Refining a minibinder against RaiA

The starting design is a helical minibinder of 92 residues that lies across the strands of RaiA, a bacterial ribosome-associated translation inhibitor. Every complex described here is modeled, and every binding outcome is a prediction rather than a measurement.

Target sequence: MELRISARHFELEPEVKEYAEEKIMQLKKFFPDRKNKEEKFIDASLVLTLEKHRHRAELYLSIPGKKMFTKSETKDIYASIDEVSHKMERMIRDYLDKLNHHKKSVSKEMKRKEFVGEEEI

Starting binder sequence: QLRRFTREEKRELRREAAEVSERLSESARRFVRTTTDEILDPPPEEAEEQLEFFYRLFYADDPEVFDDDVTDPEARLRVVRRFREHLRRLAQ

Predicted starting complex, target first:
């Protein structure tokens, strides 16, 4: 996973950059190493902006088959980084669950009848 | 207004993407195919958002490029240029 971090309207302190790198790079765990050469296709960009006294974090993630974006704005840069990381994790889990649900839905439809209408797609 | 690609520019990038895709897994082929289409032929209502996404994704760490106006005609060419660099790395 390649991660780019930038700061707008303020200087990014090394401690904050290191925290963000560690926090965002944890998202790699959702893309297991069965095909390690596929990590080259995971790109992330974190943009940190200071306006007045609030820190906006914007997180862009591109993975095979999906582009994702989320943002957060708080008075605390660490909280903003935490929140975008947590939101992105939820989005990744939701996406992966939809992929798995689609596969299960096809298999389930072959053997189950109690799902009526709304479960087919 | 966003820069339109010529027919030849589109054909050239698609050819490179297809060549790389022959050596890739199914998920990696999907990434290359989807990204190529989103760069070259985005839905008109999404075109500026798609360009913004790729510009922020590829150039966030380049202060000379990142702060450029995303509506600049050159912005699309920069995105294509960076995507080709990715394709070449994939082709090894």
């Amino acid at each position: 996973m390649e991660l780019r971090i930038s700061a707008r309207h303020f200087e990014l302190e090394p401690e904050v950059k290191e925290y963000a790198e560690e926090k965002i790079m944890q998202l790699k765990k959702f893309f297991p190493d069965r095909k390690n050469k596929e990590e080259k296709f995971i790109d992330a960009s974190l943009v940190l902006t200071l306006e007045k006294h609030r820190h906006r974090a914007e997180l862009y993630l591109s993975i095979p088959g999906k582009k994702m974006f989320t943002k957060s704005e708080t008075k605390d840069i660490y909280a903003s980084i935490d929140e975008v990381s947590h939101k992105m994790e939820r989005m990744i889990r939701d996406y992966l669950d939809k992929l798995n649900h689609h596969k299960k839905s096809v298999s389930k439809e072959m053997k189950r009848k109690e799902f009526v209408g709304e479960e087919e797609i | 207004q966003l820069r339109r690609f010529t027919r030849e520019e589109k054909r050239e990038l698609r050819r490179e993407a297809a060549e790389v895709s022959e050596r890739l897994s199914e998920s990696a082929r999907r990434f290359v195919r989807t990204t190529t289409d989103e760069i070259l032929d985005p839905p008109p209502e999404e075109a500026e958002e798609q360009l913004e996404f790729f510009y922020r994704l590829f150039y966030a760490d380049d202060p000379e490029v990142f702060d450029d106006d995303v509506t600049d005609p050159e912005a699309r060419l920069r995105v294509v240029r960076r995507f080709r660099e990715h394709l070449r790395r994939l082709a090894q």

The binder's third helix occupies the middle of the interface, where its F53, R56 and L57 gather around target Y60. On one side, the second and fifth helices meet target F41. On the other, the fourth helix reaches target R8 and V47. Each new design is made from the best so far, called the working design, and compared with it.

The first design carries F53W and R56Y in the third helix. Binder F53 rests against target Y60, S62 and K67, while R56 touches target Y60, makes a backbone hydrogen bond to S45 and lies near the like charge of R8. With these substitutions, the binder is predicted to bind much less readily. No reliable pose emerges, and both are dropped. Bulkier rings may crowd target Y60, though the effects of the two cannot be separated.

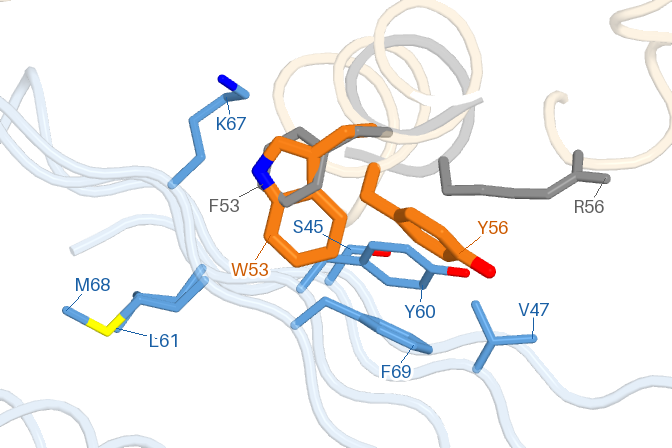
F53W and R56Y near target S45, Y60 and K67, with old side chains in gray, new ones in orange and target residues in blue. The close-ups each come from a single predicted structure, whose polar contacts are dashed; the text counts only contacts that most of the models share.

H86K and R89E alter the fifth helix, where H86 only grazes target E2, R4 and D43, and R89 brushes target K40. Predicted affinity improves over the working design. K86 forms salt bridges with target E2 and D43, hydrogen bonds to the backbone of K40 and leans on F41. A long, positive side chain suits this acidic patch and probably outweighs the placement of E89 near the like charge of target E2. Both substitutions are carried forward.

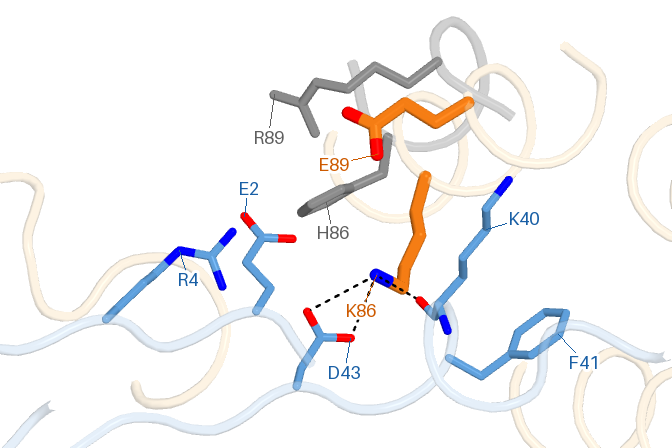
H86K and R89E beside target E2, K40, F41 and D43.

Next come F58L, at the end of the third helix, and D61Y, in the following loop. Both old residues engage target R4, F58 by a backbone hydrogen bond and D61 by packing and a salt bridge. Versus the working design, this one is expected to bind far worse. It cannot be placed with confidence and is discarded. Losing the charge partner of target R4 may matter, as may shrinking the side chain at binder position 58.

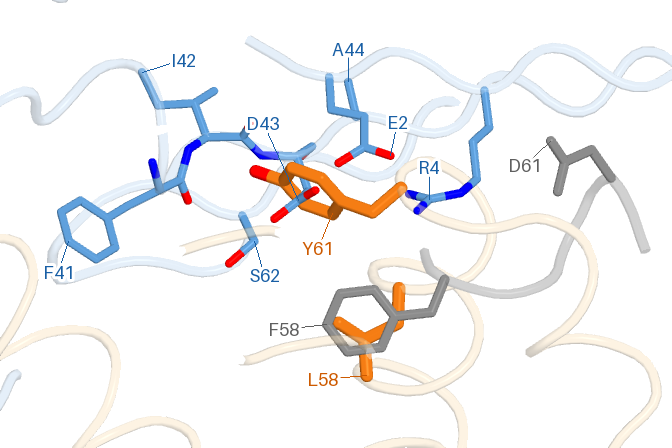
F58L and D61Y with target R4, D43 and A44.

F31W enlarges a ring in the second helix that sits against target F41, I63 and P64. Bearing this substitution, the binder has about the same predicted binding strength. W31 still touches target F41 and P64 but leaves I63, and binder V32 and K86 lose contact with target F41. The extra bulk seems tolerated in this pose without adding anything, so binder F31 stays.

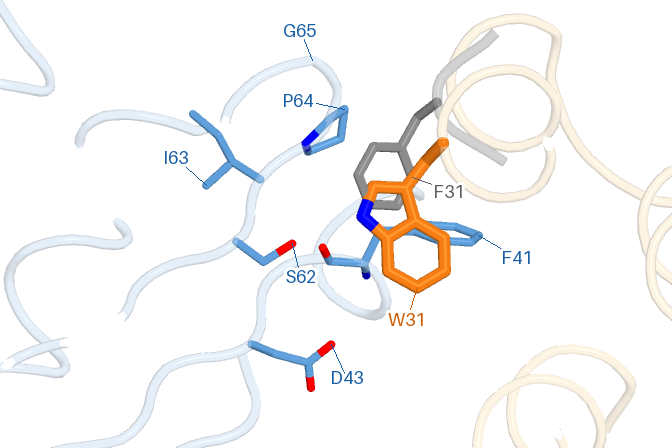
F31W among target F41, I63 and P64.

F53M and R56M put flexible, nonpolar chains in the third helix. In the working design, F53 touches target Y60 and K67, and R56 touches target Y60 and has its backbone hydrogen bond to S45. This design is computed to bind much more weakly. It yields no dependable pose and is set aside. Methionine supplies neither a flat ring nor a guanidinium group, either of which may be needed against target Y60.

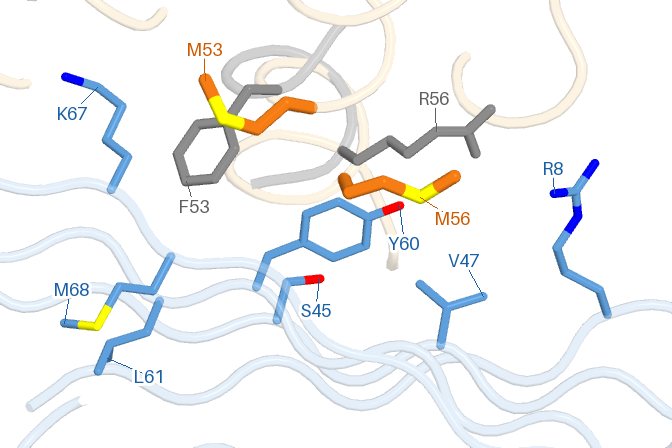
F53M and R56M near target R8, S45, Y60 and K67.

F53L is paired with R82K. Binder F53 lies against target Y60 and K67, while R82, in the fifth helix, sits near the positive charge of target R4. This form of the binder is predicted to grip far less tightly. Its placement is uncertain, and neither substitution is kept. Because lysine preserves the charge at position 82, the missing ring at 53 is the likelier cause, although it is not tested alone.

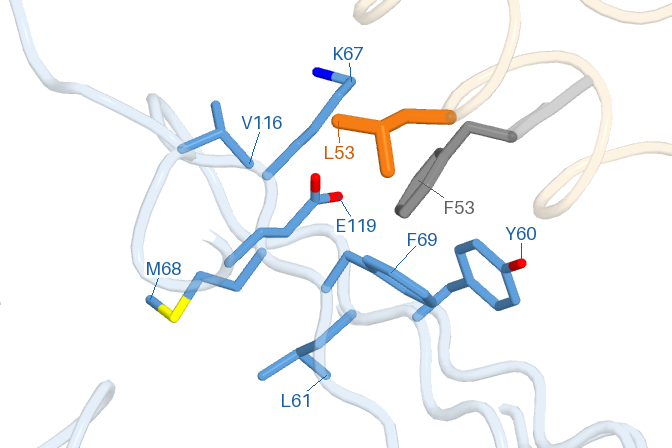
F53L beside target Y60, L61 and K67.

E38R reverses a charge in the second helix, and Q50L removes a polar group from the third. Binder E38 forms a salt bridge with target K67, which Q50 only just reaches. So altered, the binder is expected to bind less readily. There is no trustworthy pose to inspect, but arginine would plausibly repel the lysine that glutamate attracts. The working design is unchanged.

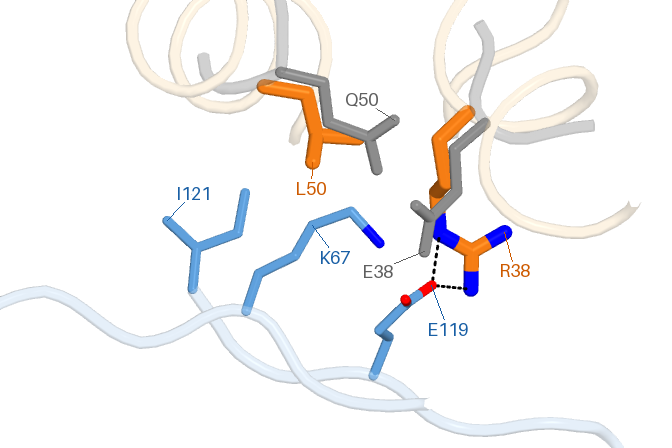
E38R and Q50L near target K67, E119 and I121.

A28Q lengthens a small side chain in the second helix that touches target F41. Computed affinity rises above that of the working design. Q28 keeps this contact and hydrogen bonds to target E38, which loses its bond to binder S27. Elsewhere, binder R82 gains a salt bridge with target E2, while binder V32 and K86 come away from target F41. The position appears to reward a longer reach, and Q28 is carried forward.

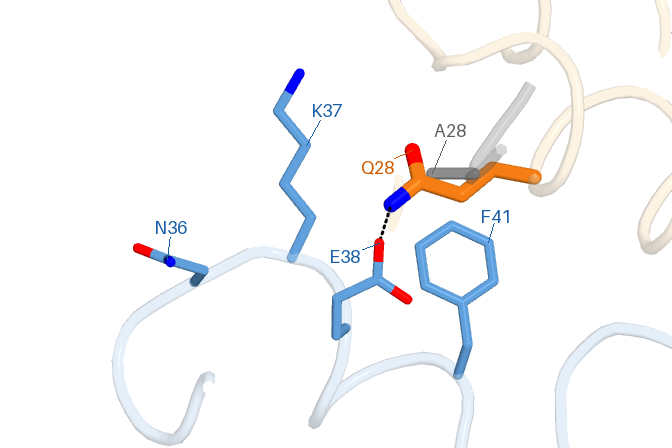
A28Q with target N36, K37, E38 and F41.

E46N removes a negative charge from a third-helix position that has no lasting contact with the target. Against the working design, it is predicted to bind worse. N46 has no lasting contact either, so the contacts do not explain the result. Asparagine's low preference for helices is one possible cause. Binder E46 stays.

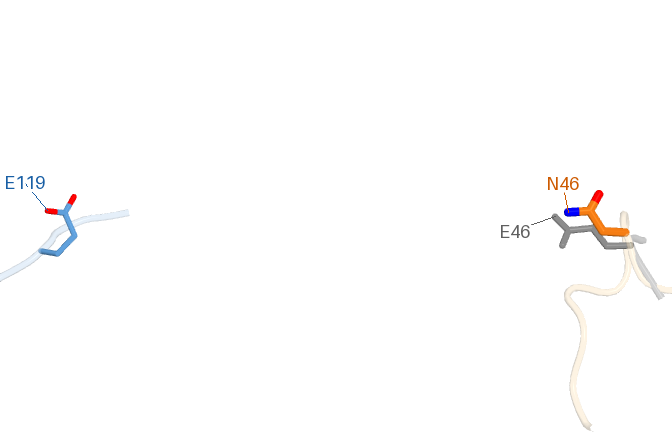
E46N shown with target E119.

E38D shortens the second-helix acid that pairs with target K67. With this substitution, the binder's modeled binding strength is essentially unchanged. Binder D38 keeps the salt bridge, although binder R56 loses a hydrogen bond to target Y60. Charge seems to matter more than length here. With no gain on offer, the working design keeps glutamate.

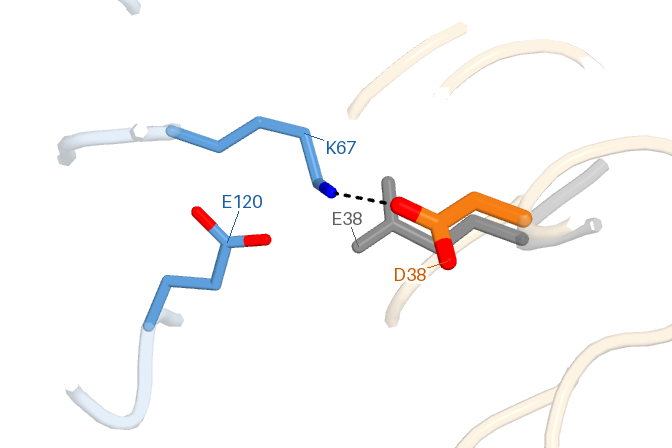
E38D near target K67 and E120.

K86A trims the fifth-helix lysine that forms a salt bridge with target D43 and a hydrogen bond to the backbone of target K40. This design is predicted to bind much more weakly than the working design. No convincing pose remains, and K86 is retained. Because the substitution comes alone, it is good evidence that the lysine matters, probably through polar contacts that a methyl group cannot make.

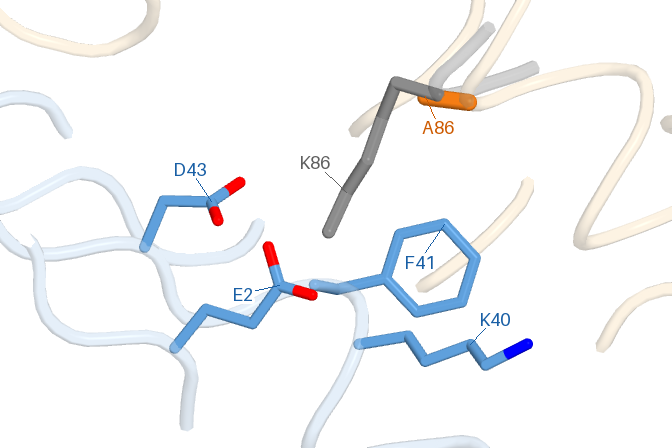
K86A beside target E2, K40, F41 and D43.

F66Y and D68W change the fourth helix and the loop after it. Binder F66 rests on target R8, and D68 forms a salt bridge with the same arginine. The resulting binder is expected to hold the target less tightly. Y66 touches target R8 and V47, while W68 finds no stable partner. Binder D67 takes over the bridge to target R8, K86 replaces R82 as the partner of target E2, and R56 loses its hydrogen bond to target Y60. A large ring left without a partner may be costly, but either substitution could be responsible, and both are dropped.

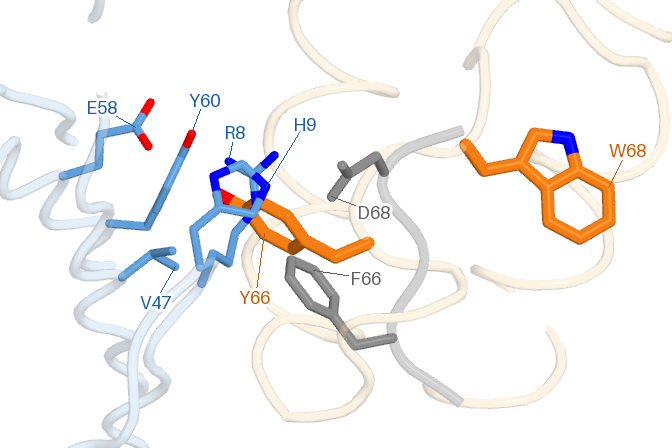
F66Y and D68W near target R8, V47 and Y60.

E49D shortens a third-helix acid that makes no persistent contact with the target. The binder is predicted to bind about as before. D49 also stays clear of the target. The salt bridge to target R8 passes from binder D68 to D67, and binder R56 loses its hydrogen bond to target Y60. The neighboring aspartates seem able to stand in for each other. The substitution is not adopted.

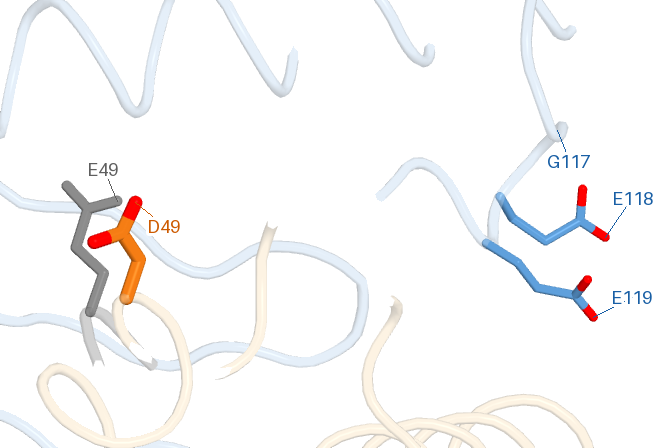
E49D shown with target G117, E118 and E119.

Q28Y is combined with D68T. In the second helix, Q28 hydrogen bonds to target E38 and touches F41, while the loop residue D68 pairs with target R8. Predicted affinity improves greatly over the working design. The binder shifts its seat, and Y28 lies against target E38, E39, I42 and P64. Binder L24 now touches target E38, and S25 hydrogen bonds to it. T68 has no stable contact, and target E2 loses both its bridge to binder R82 and its closeness to binder E89. The broad tyrosine ring and the contacts gained around it are the likeliest source of the improvement, though neither substitution is isolated. Both are carried forward.

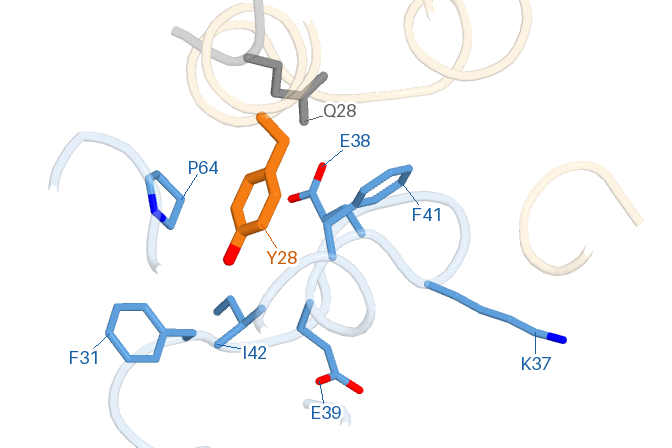
Q28Y among target E38, E39, F41, I42 and P64.

E64D in the fourth helix and E89R in the fifth replace residues that have no regular contact with the target. Compared with the working design, this one is computed to bind about equally well. D64 remains unengaged, while R89 forms a salt bridge with target E2 but also approaches the positive R4, effects that may cancel. Binder F53 gains contact with target S62, L57 loses its backbone bond to target R4, and L87 leaves target F41. Neither substitution is kept.

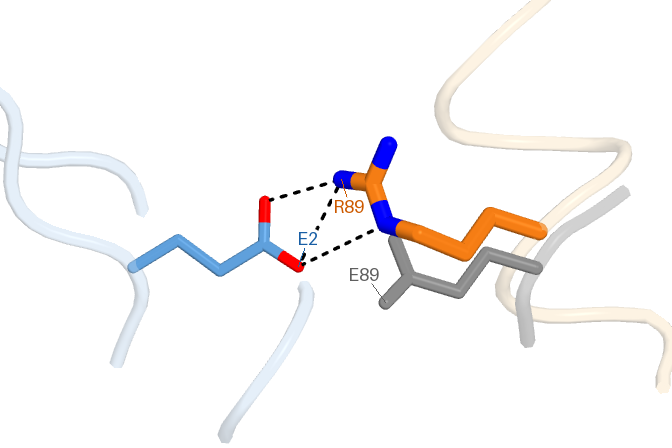
E89R beside target E2.

F31W is now made in the working design that contains Y28, where binder F31 touches target F41, I42, S62, I63 and P64. Bearing this substitution, the binder is predicted to bind much less strongly. W31 hydrogen bonds to target S62 and stays against I63 and P64, but gives up F41 and I42. Binder Y28 also loses target I42, and target E38 loses the packing of binder L24 and the backbone bond from S25. The shifted pose apparently fits phenylalanine too closely to admit the larger ring that the earlier pose tolerates. Binder F31 stays, and the lesson is that a neutral substitution needs retesting once its surroundings change.

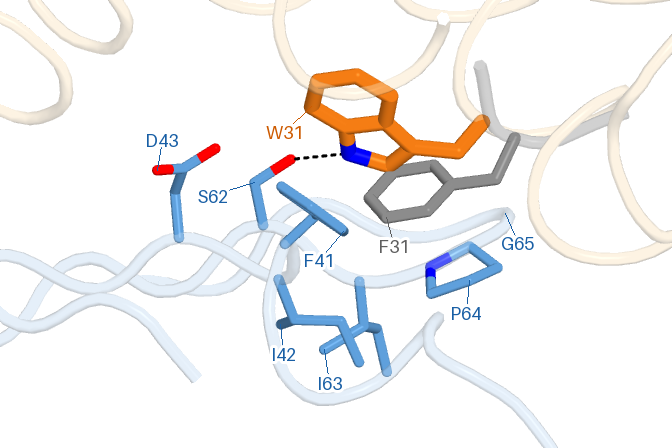
F31W among target F41, I42, S62, I63 and P64.

Y28N is paired with A60S. Binder Y28 spans target E38, E39, I42 and P64, and A60, in the loop after the third helix, makes a backbone hydrogen bond to target S6. This form is expected to grip far less tightly. The pose moves, leaving N28 with only a hydrogen bond to the backbone of target E39. Binder L24 and S25 lose contacts with target E38, and binder F31 leaves target I42. S60 keeps its backbone bond and adds a hydrogen bond to target S45, while binder D61 and K86 gain salt bridges to target R4 and E2, respectively. These polar gains seem unable to replace the packing around the tyrosine, and both substitutions are dropped.

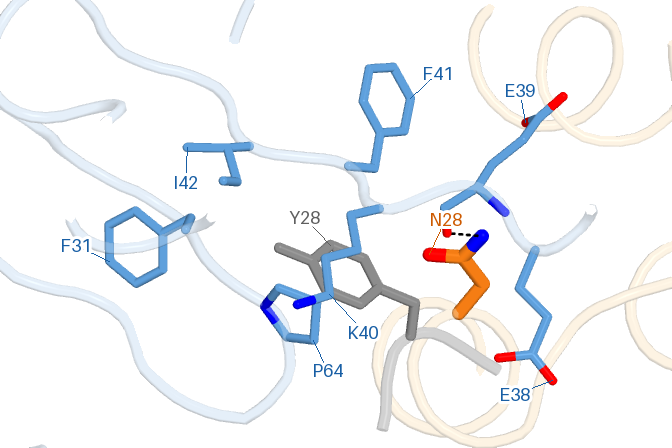
Y28N near target E38, E39, I42 and P64.

L57P and R82N change the third and fifth helices. Binder L57 nestles against target D43, A44, Y60 and S62 and makes a backbone hydrogen bond to R4, while binder R82 sits near that same arginine. This design is predicted to bind much more weakly. It has no credible pose and is discarded. Proline probably distorts the central helix as well as removing the leucine's packing, though a contribution from R82N cannot be excluded.

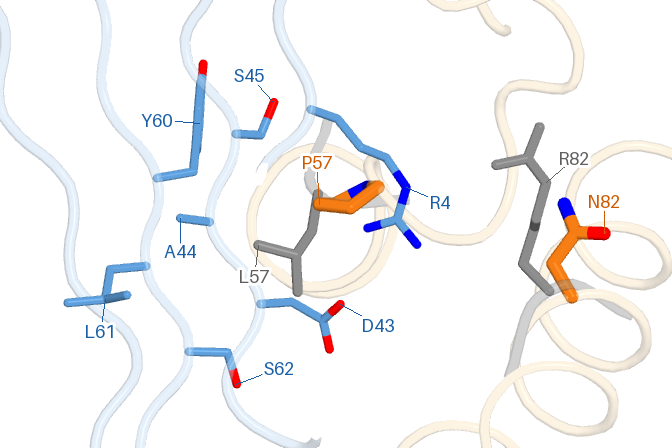
L57P and R82N with target R4, D43, A44, Y60 and S62.

The best design overall is the one formed by Q28Y and D68T. Relative to the start, it carries A28Y, D68T, H86K and R89E. It is predicted to bind far better than the starting design, and its interface is modeled with confidence.

Final binder sequence: QLRRFTREEKRELRREAAEVSERLSESYRRFVRTTTDEILDPPPEEAEEQLEFFYRLFYADDPEVFDTDVTDPEARLRVVRRFREKLRELAQ

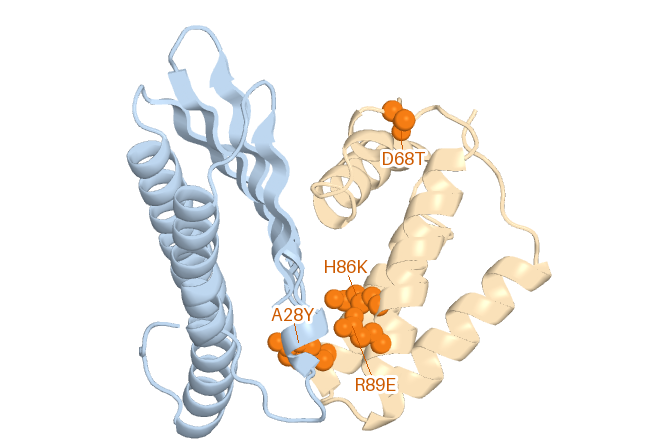
The whole final complex, with the target in pale blue, the binder in pale orange and the side chains that differ from the start as orange spheres.

The predictions favor a binder with well-fitted hydrophobic side chains in two regions. Around target I42 and P64, they favor tyrosine at binder position 28 and phenylalanine at 31, with binder V20, L24, V32, L87 and L90 surrounding the nearby target F41. Over the strands at target Y60, they favor keeping binder F53, R56 and L57 on an intact helix, along with the backbone hydrogen bonds to target R4, S6 and S45. The evidence for that second region, and for keeping binder F58 and D61, comes from paired substitutions.

They also favor matching charges around this core: lysine at binder position 86 for target D43 and the backbone of K40, and an acid of either length at binder position 38 for target K67. Binder D67 can serve target R8 without D68. The changes to avoid are a small side chain at binder position 28 or 86, tryptophan at 31 once Y28 is present, asparagine at 46, and probably a positive charge at 38 or proline at 57. Added hydrogen bonds and salt bridges are not predicted to help when they come at the cost of close aromatic packing.